Side-chain edits in a minibinder against an Rrf2 family regulator

The target was an Rrf2 family transcriptional regulator from unclassified Elusimicrobiota, possibly a single domain of it: MFSLTTKSKYGVDAVLDLARHYGKGLVQIKGIADRHGIPAQYLVQIMNRLTRAGLVRAFRGKQGGFSLAHDPRETSFLAVLEALEGPMELAMGRSEEDAVKDMFDRVEAAARKVLDIPLSEVLARQDQRAGALAFQI

The starting design was a helical minibinder of 90 residues: GRYSWRSLRELKESLLRAMTEYFMNPGDPEAYRPAEETPEAARRYLREHVARPESREELPDLLEFVEDAAAYLSEEYEEMARLVEEALAA

A model of the two together, with the target as the first chain:
Amino acid sequence: MFSLTTKSKYGVDAVLDLARHYGKGLVQIKGIADRHGIPAQYLVQIMNRLTRAGLVRAFRGKQGGFSLAHDPRETSFLAVLEALEGPMELAMGRSEEDAVKDMFDRVEAAARKVLDIPLSEVLARQDQRAGALAFQI
Amino acid sequence: GRYSWRSLRELKESLLRAMTEYFMNPGDPEAYRPAEETPEAARRYLREHVARPESREELPDLLEFVEDAAAYLSEEYEEMARLVEEALAA
Repeated sequence: MFSLTTKSKYGVDAVLDLARHYGKGLVQIKGIADRHGIPAQYLVQIMNRLTRAGLVRAFRGKQGGFSLAHDPRETSFLAVLEALEGPMELAMGRSEEDAVKDMFDRVEAAARKVLDIPLSEVLARQDQRAGALAFQI
Repeated sequence: GRYSWRSLRELKESLLRAMTEYFMNPGDPEAYRPAEETPEAARRYLREHVARPESREELPDLLEFVEDAAAYLSEEYEEMARLVEEALAA
């Protein structure tokens, strides 16, 4: 119930890869697939979905590839997740008068608060965690 | 029979393979476009099968793949998008 699909796990890896390369030229599908061990057909579907959502730009031709549509400092991680999984709707099908709906609405709001951060912050946290693990005894 | 596809799911999968080859080989777009089936053959197959009851569940996904093929592979796929849209509206 509360787990990402395999495609969405690959989608997060792909988006963070694009974010790390932002401003450093276009990124090719083969590069992402090779760096992250992502099957090419999943990656193509993911990138097309992200392009339709306006989160990624596709460039055709020999010098083509992909980039984030916007700066990672301005791109929400939650928006990426919702493009991959669809909108979070834990209380779908319950009436406004249902007390159980209120509980699901509160869980959803809490999740959105945690996840609605810029991709740049996600990258910073990854770098900070990698640094912390390197200094563990 | 007379097509390499036996269902709209197989057509959708062939479009995905073509797009995968296109994006995995970022050279001349003409050189990396699929050679397995022509857009004309795909359009003809779709026209014959799009209204069949057994195809209905595939139509929302198929529309997405056909629109992607039109955007990335060839404008010749645009009519296929219209055929799927008409079938979804029916």

Binder helix 1 lay against the target's I29, K30, A40, Q41, V44, Q45 and F66, a partly hydrophobic surface. Helix 3 met the target's polar N48 and R52 and reached its A58 and R60. All structures and binding effects described here were computed, and none was measured. Each round edited the best design so far, called the reference, and was judged against it.

(1) L16R and M19V were made together in helix 1, where L16 rested against target Q41 and Q45, and M19 grazed target V44 and N48. The variant ranked worse and could not be placed with confidence. Either a charge replacing the leucine or a short, branched residue of lower helix propensity at 19 could have been responsible.

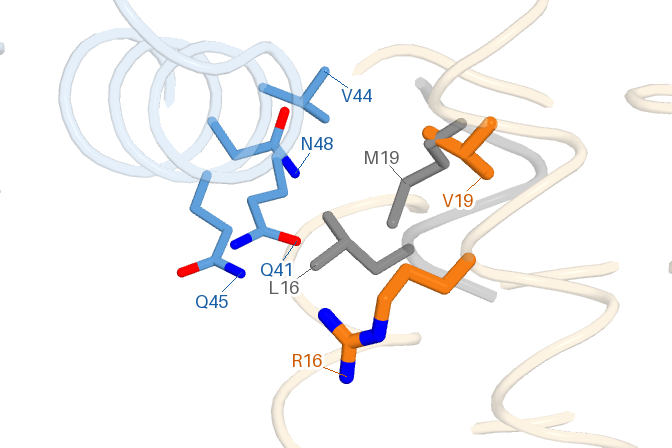
L16R and M19V near target Q41, V44, Q45 and N48, with old side chains in gray, new ones in orange and target residues in blue. In every panel, a dashed line is a polar contact in that particular model; the text counts only contacts that most of the models share.

(2) Y22W enlarged a helix 1 residue that brushed target R60 and G61, while E64N shortened a helix 3 residue that touched target R52 and made a backbone hydrogen bond with it. The pair underperformed in silico. No reliable pose emerged, although removing an acid beside target arginines was a plausible cost.

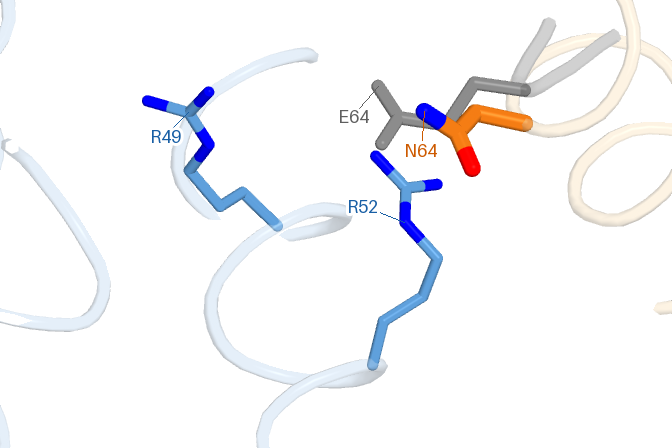
E64N beside target R49 and R52.

(3) T20L and D68V made both contact helices more hydrophobic. T20 sat against target A40, Q41 and V44; D68 hydrogen-bonded to target N48 and formed a salt bridge with R52. Binding was predicted to be weaker, and the pose was uncertain. Valine could keep neither polar bond, and leucine may have crowded position 20.

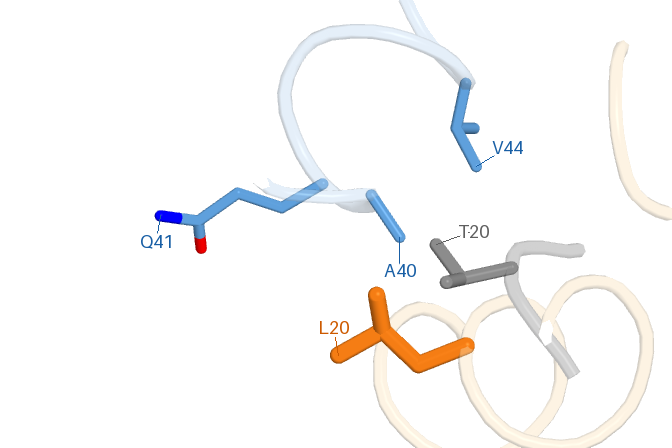
T20L with target A40, Q41 and V44.

(4) F23W enlarged the helix 1 ring that lay against target I29, V44 and F66, and R33L changed a helix 2 residue with no lasting target contact. This design outperformed the start in silico and became the reference, carrying both edits. W23 kept the old contacts and added target A58, F59 and G65. The broader indole probably filled this hydrophobic recess more completely, though the round could not separate the edits.

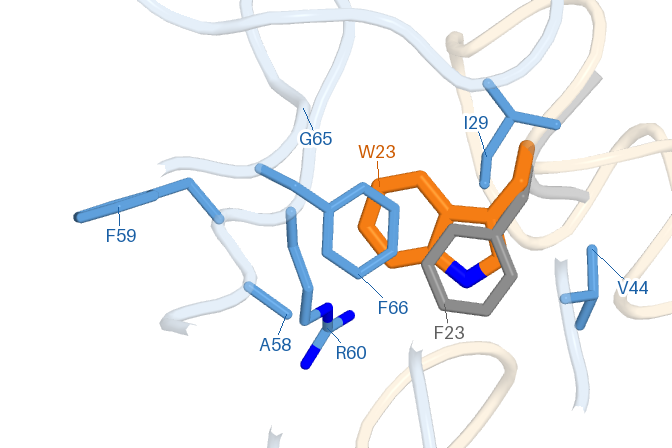
F23W among target I29, V44, A58, F59, R60, G65 and F66.

(5) M24E placed an acid where methionine covered target I29, K30 and A40, and E67Q neutralized a helix 3 residue salt-bridged to target R52. The result ranked far worse, with no dependable pose. A carboxylate against nonpolar side chains and the loss of an ion pair may both have contributed.

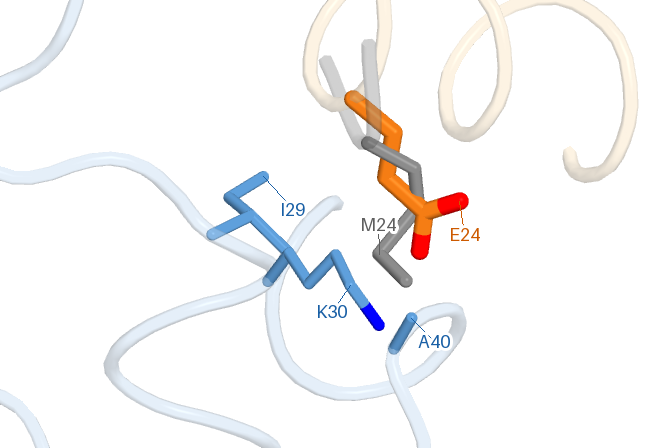
M24E with target I29, K30 and A40.

(6) T20V replaced a hydroxyl with a methyl group beside target A40, Q41 and V44, while W23F restored the smaller ring in the recess. Together they were predicted to destabilize the complex. V20 kept the threonine's partners, but F23 lost target A58, F59 and G65. Elsewhere, binder Y72 gained a backbone hydrogen bond with target R60, and binder E64 lost its own with R52. Reduced ring contact was the likelier cause, although neither edit was isolated.

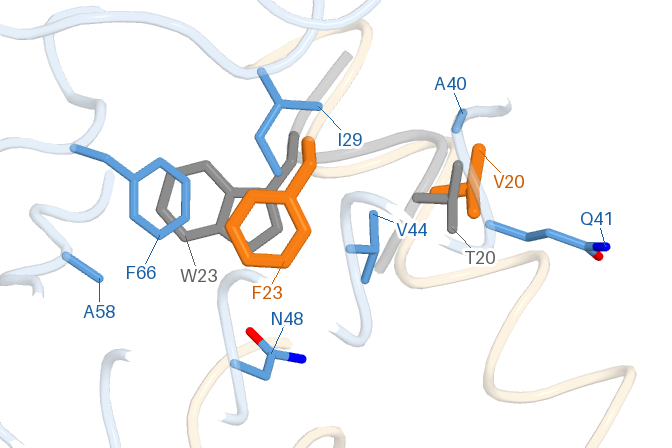
W23F and T20V with target I29, A40, Q41, V44, A58 and F66.

(7) M24R put a positive charge on the residue covering target I29, K30 and A40, and P29I altered a helix 2 position without steady target contact. The variant underperformed by a wide margin in silico, and its placement was unresolved. Variants with either charge at 24 had now fared badly, suggesting a need for nonpolar contact, but each carried a second edit.

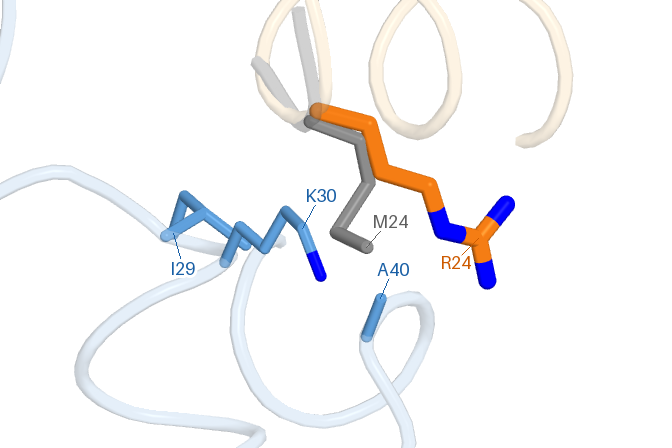
M24R with target I29, K30 and A40.

(8) P26Q changed a binder loop residue that, in the reference, only skimmed target G61, K62 and G64. The ranking was essentially unchanged, and the edit was not kept. Q26 hydrogen-bonded to target Q28 and the backbone of G64. Such peripheral bonds may merely have replaced bonds to water.

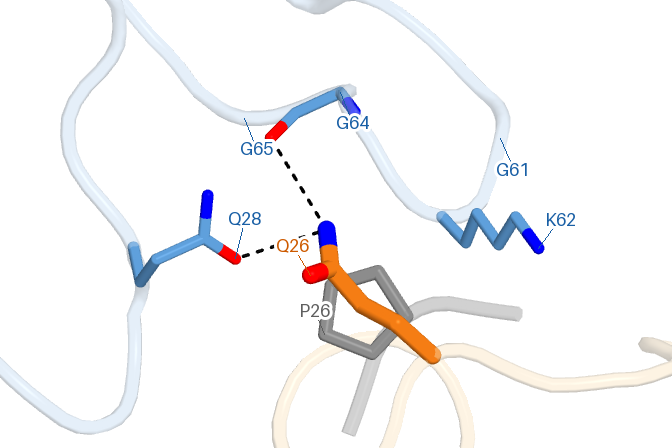
P26Q near target Q28, G61, K62, G64 and G65.

(9) W23Y alone exchanged the indole for a phenol amid target I29, V44, A58, F59, G65 and F66. The design was predicted to bind far more weakly, and no convincing pose remained. Since phenylalanine had supported a pose here, smaller size seemed an incomplete explanation; the hydroxyl may have been buried without a partner.

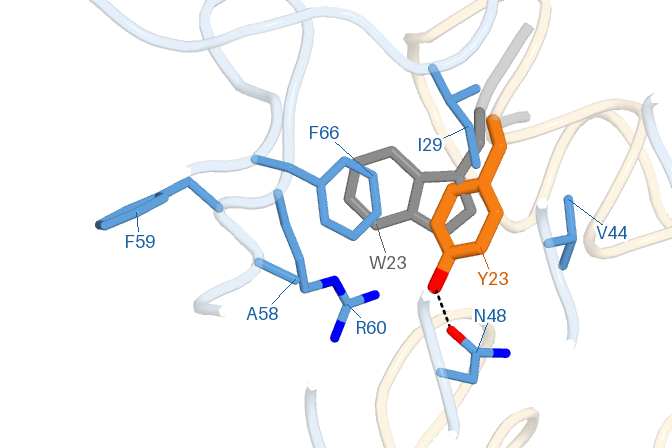
W23Y with target I29, V44, N48, A58, F59, R60 and F66.

(10) L16M substituted a flexible chain for the leucine against target Q41 and Q45, and E64Q removed the charge from the residue touching target R52. These mild changes ranked worse and left the pose in doubt. Leucine's shape, glutamate's charge or both may have mattered.

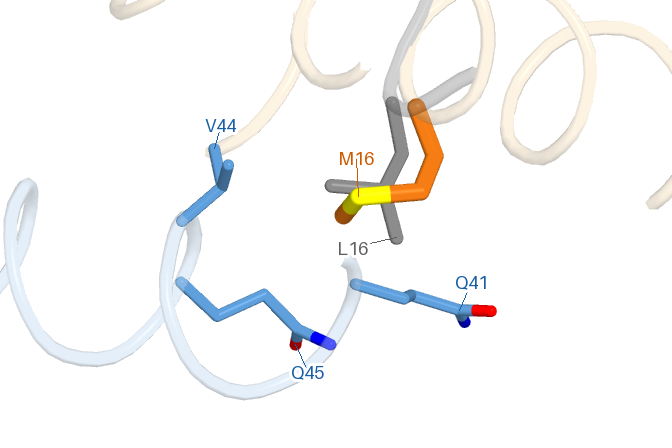
L16M with target Q41, V44 and Q45.

(11) Y22P replaced a tyrosine that now hydrogen-bonded to the backbone of target G61, and E67T replaced a salt-bridge partner of target R52. The pair was predicted to destabilize the complex greatly, and gave no trustworthy pose. Neither new side chain could reproduce the old bond, and proline probably also distorted helix 1.

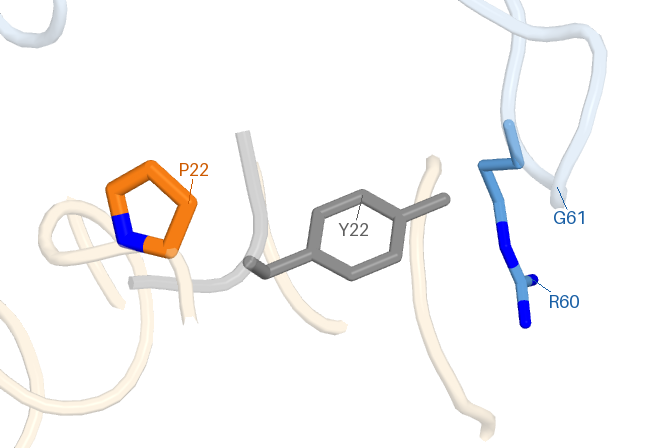
Y22P near target R60 and G61, with the variant superimposed on the earlier pose.

(12) T20F and E64W introduced large rings at the threonine facing target A40, Q41 and V44 and the glutamate beside target R52. The variant ranked far worse and could not be positioned reliably. Crowding at 20 would fit the pattern so far, since valine had retained a pose whereas leucine and phenylalanine had not, but the accompanying edits left this uncertain.

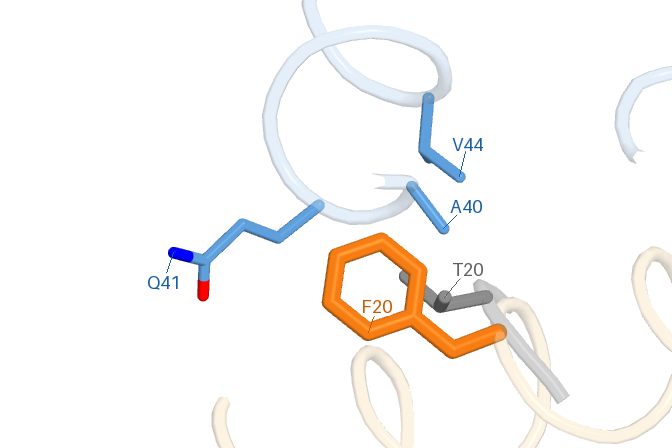
T20F with target A40, Q41 and V44.

(13) D68L alone replaced the aspartate that bonded to target N48 and R52. It underperformed in silico. L68 still touched N48, but the hydrogen bond and salt bridge disappeared, as did binder E64's backbone bond with R52. As with valine earlier, nonpolar contact apparently could not replace the carboxylate.

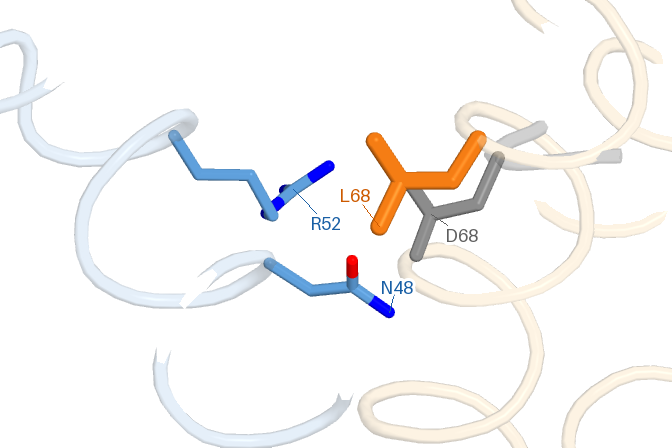
D68L with target N48 and R52.

(14) M19Q gave an amide to the residue grazing target V44 and N48, and Y72V shrank the helix 3 residue lying against target A58 and R60. The design was predicted to bind far more tightly and became the reference with both edits. Q19 hydrogen-bonded to target N48, while V72 nestled against N48, T51 and A58. Binder W23 traded target A58 for R60, binder E64 shifted from target R52 to R49, and binder E67 added close contact with R52. The smaller valine may have let helix 3 reseat while glutamine satisfied N48, but their shares were unknown.

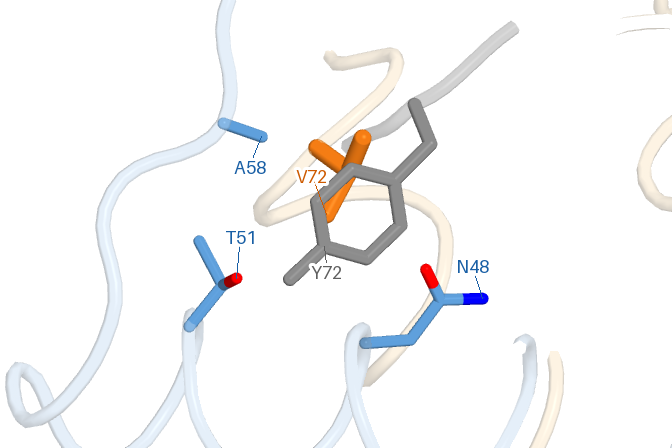
Y72V with target N48, T51 and A58, the old binder superimposed on the new pose.

(15) L33R restored the original arginine in helix 2, where leucine had no persistent target contact. It ranked better and was carried into a new reference. R33 also stayed clear of the target, yet binder Q19 gained contact with target V44, binder F65 met target Q45, and binder Y32 hydrogen-bonded to the backbone of target K62. The effect was presumably indirect, and it suggested that the gain in round 4 had come from the tryptophan.

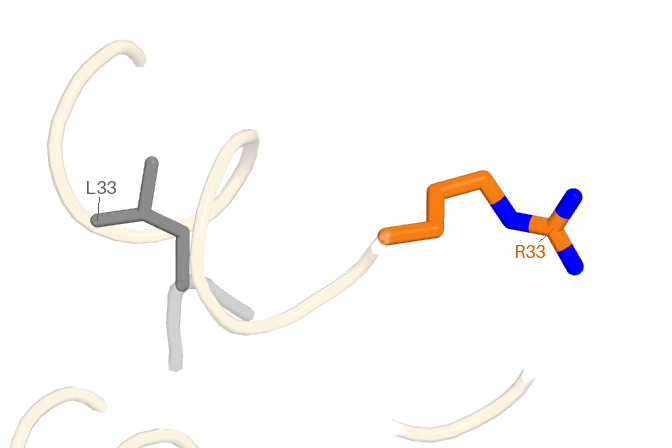
L33R, the old binder superimposed on the new pose, with no target residue near enough to draw.

(16) R17P changed a helix 1 residue in only marginal contact with target Q41. It was predicted to weaken binding greatly. P17 still brushed Q41, and binder L73 gained a backbone hydrogen bond with target R60, but the recent contacts of binder Y32 and F65 vanished. Proline, lacking a backbone NH, probably disturbed the helix that carried much of the interface.

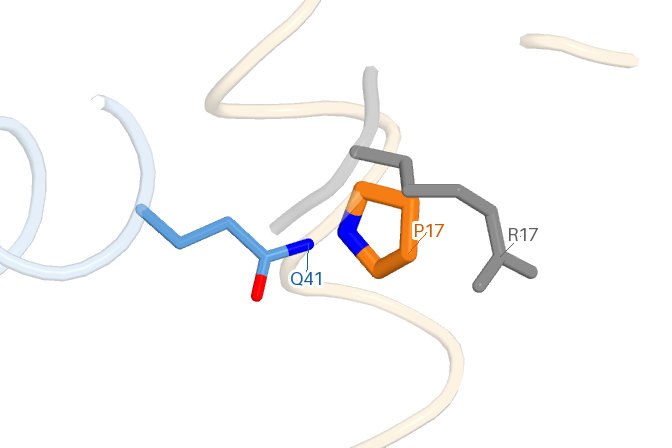
R17P beside target Q41.

The best design overall was that of round 15, which differed from the start by M19Q, F23W and Y72V, ranked far better, and had a confidently predicted interface: GRYSWRSLRELKESLLRAQTEYWMNPGDPEAYRPAEETPEAARRYLREHVARPESREELPDLLEFVEDAAAVLSEEYEEMARLVEEALAA

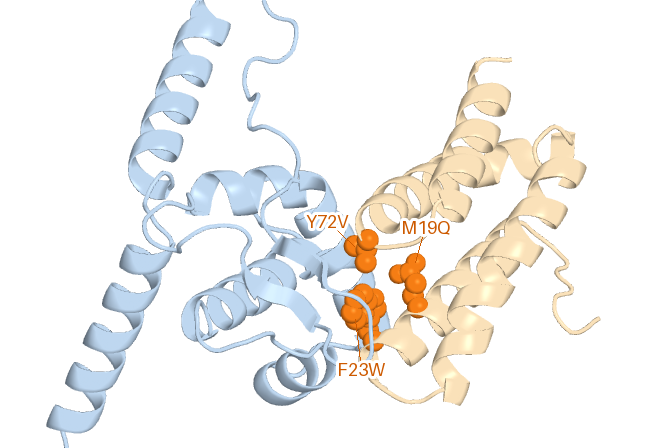
The final complex, with the target in pale blue, the binder in pale orange and side chains differing from the start as orange spheres.

On binder helix 1, the predictions favored tryptophan at 23 in the recess lined by target I29, V44, A58 and F66, flanked by nonpolar L16 and M24 and a small residue at 20. They also favored glutamine at 19 bonding to target N48, with Y22 reaching the backbone of target G61. On helix 3, they favored acids at 64, 67 and 68 facing target R49 and R52, and a compact valine at 72 against target N48, T51 and A58. Away from the interface, arginine was preferred to leucine at 33. The clearest things to avoid were tyrosine at 23, a hydrophobic residue at 68 and proline within helix 1. Charge at 16 or 24, bulk at 20 and neutral residues at 64 or 67 also appeared unfavorable, though only in paired edits.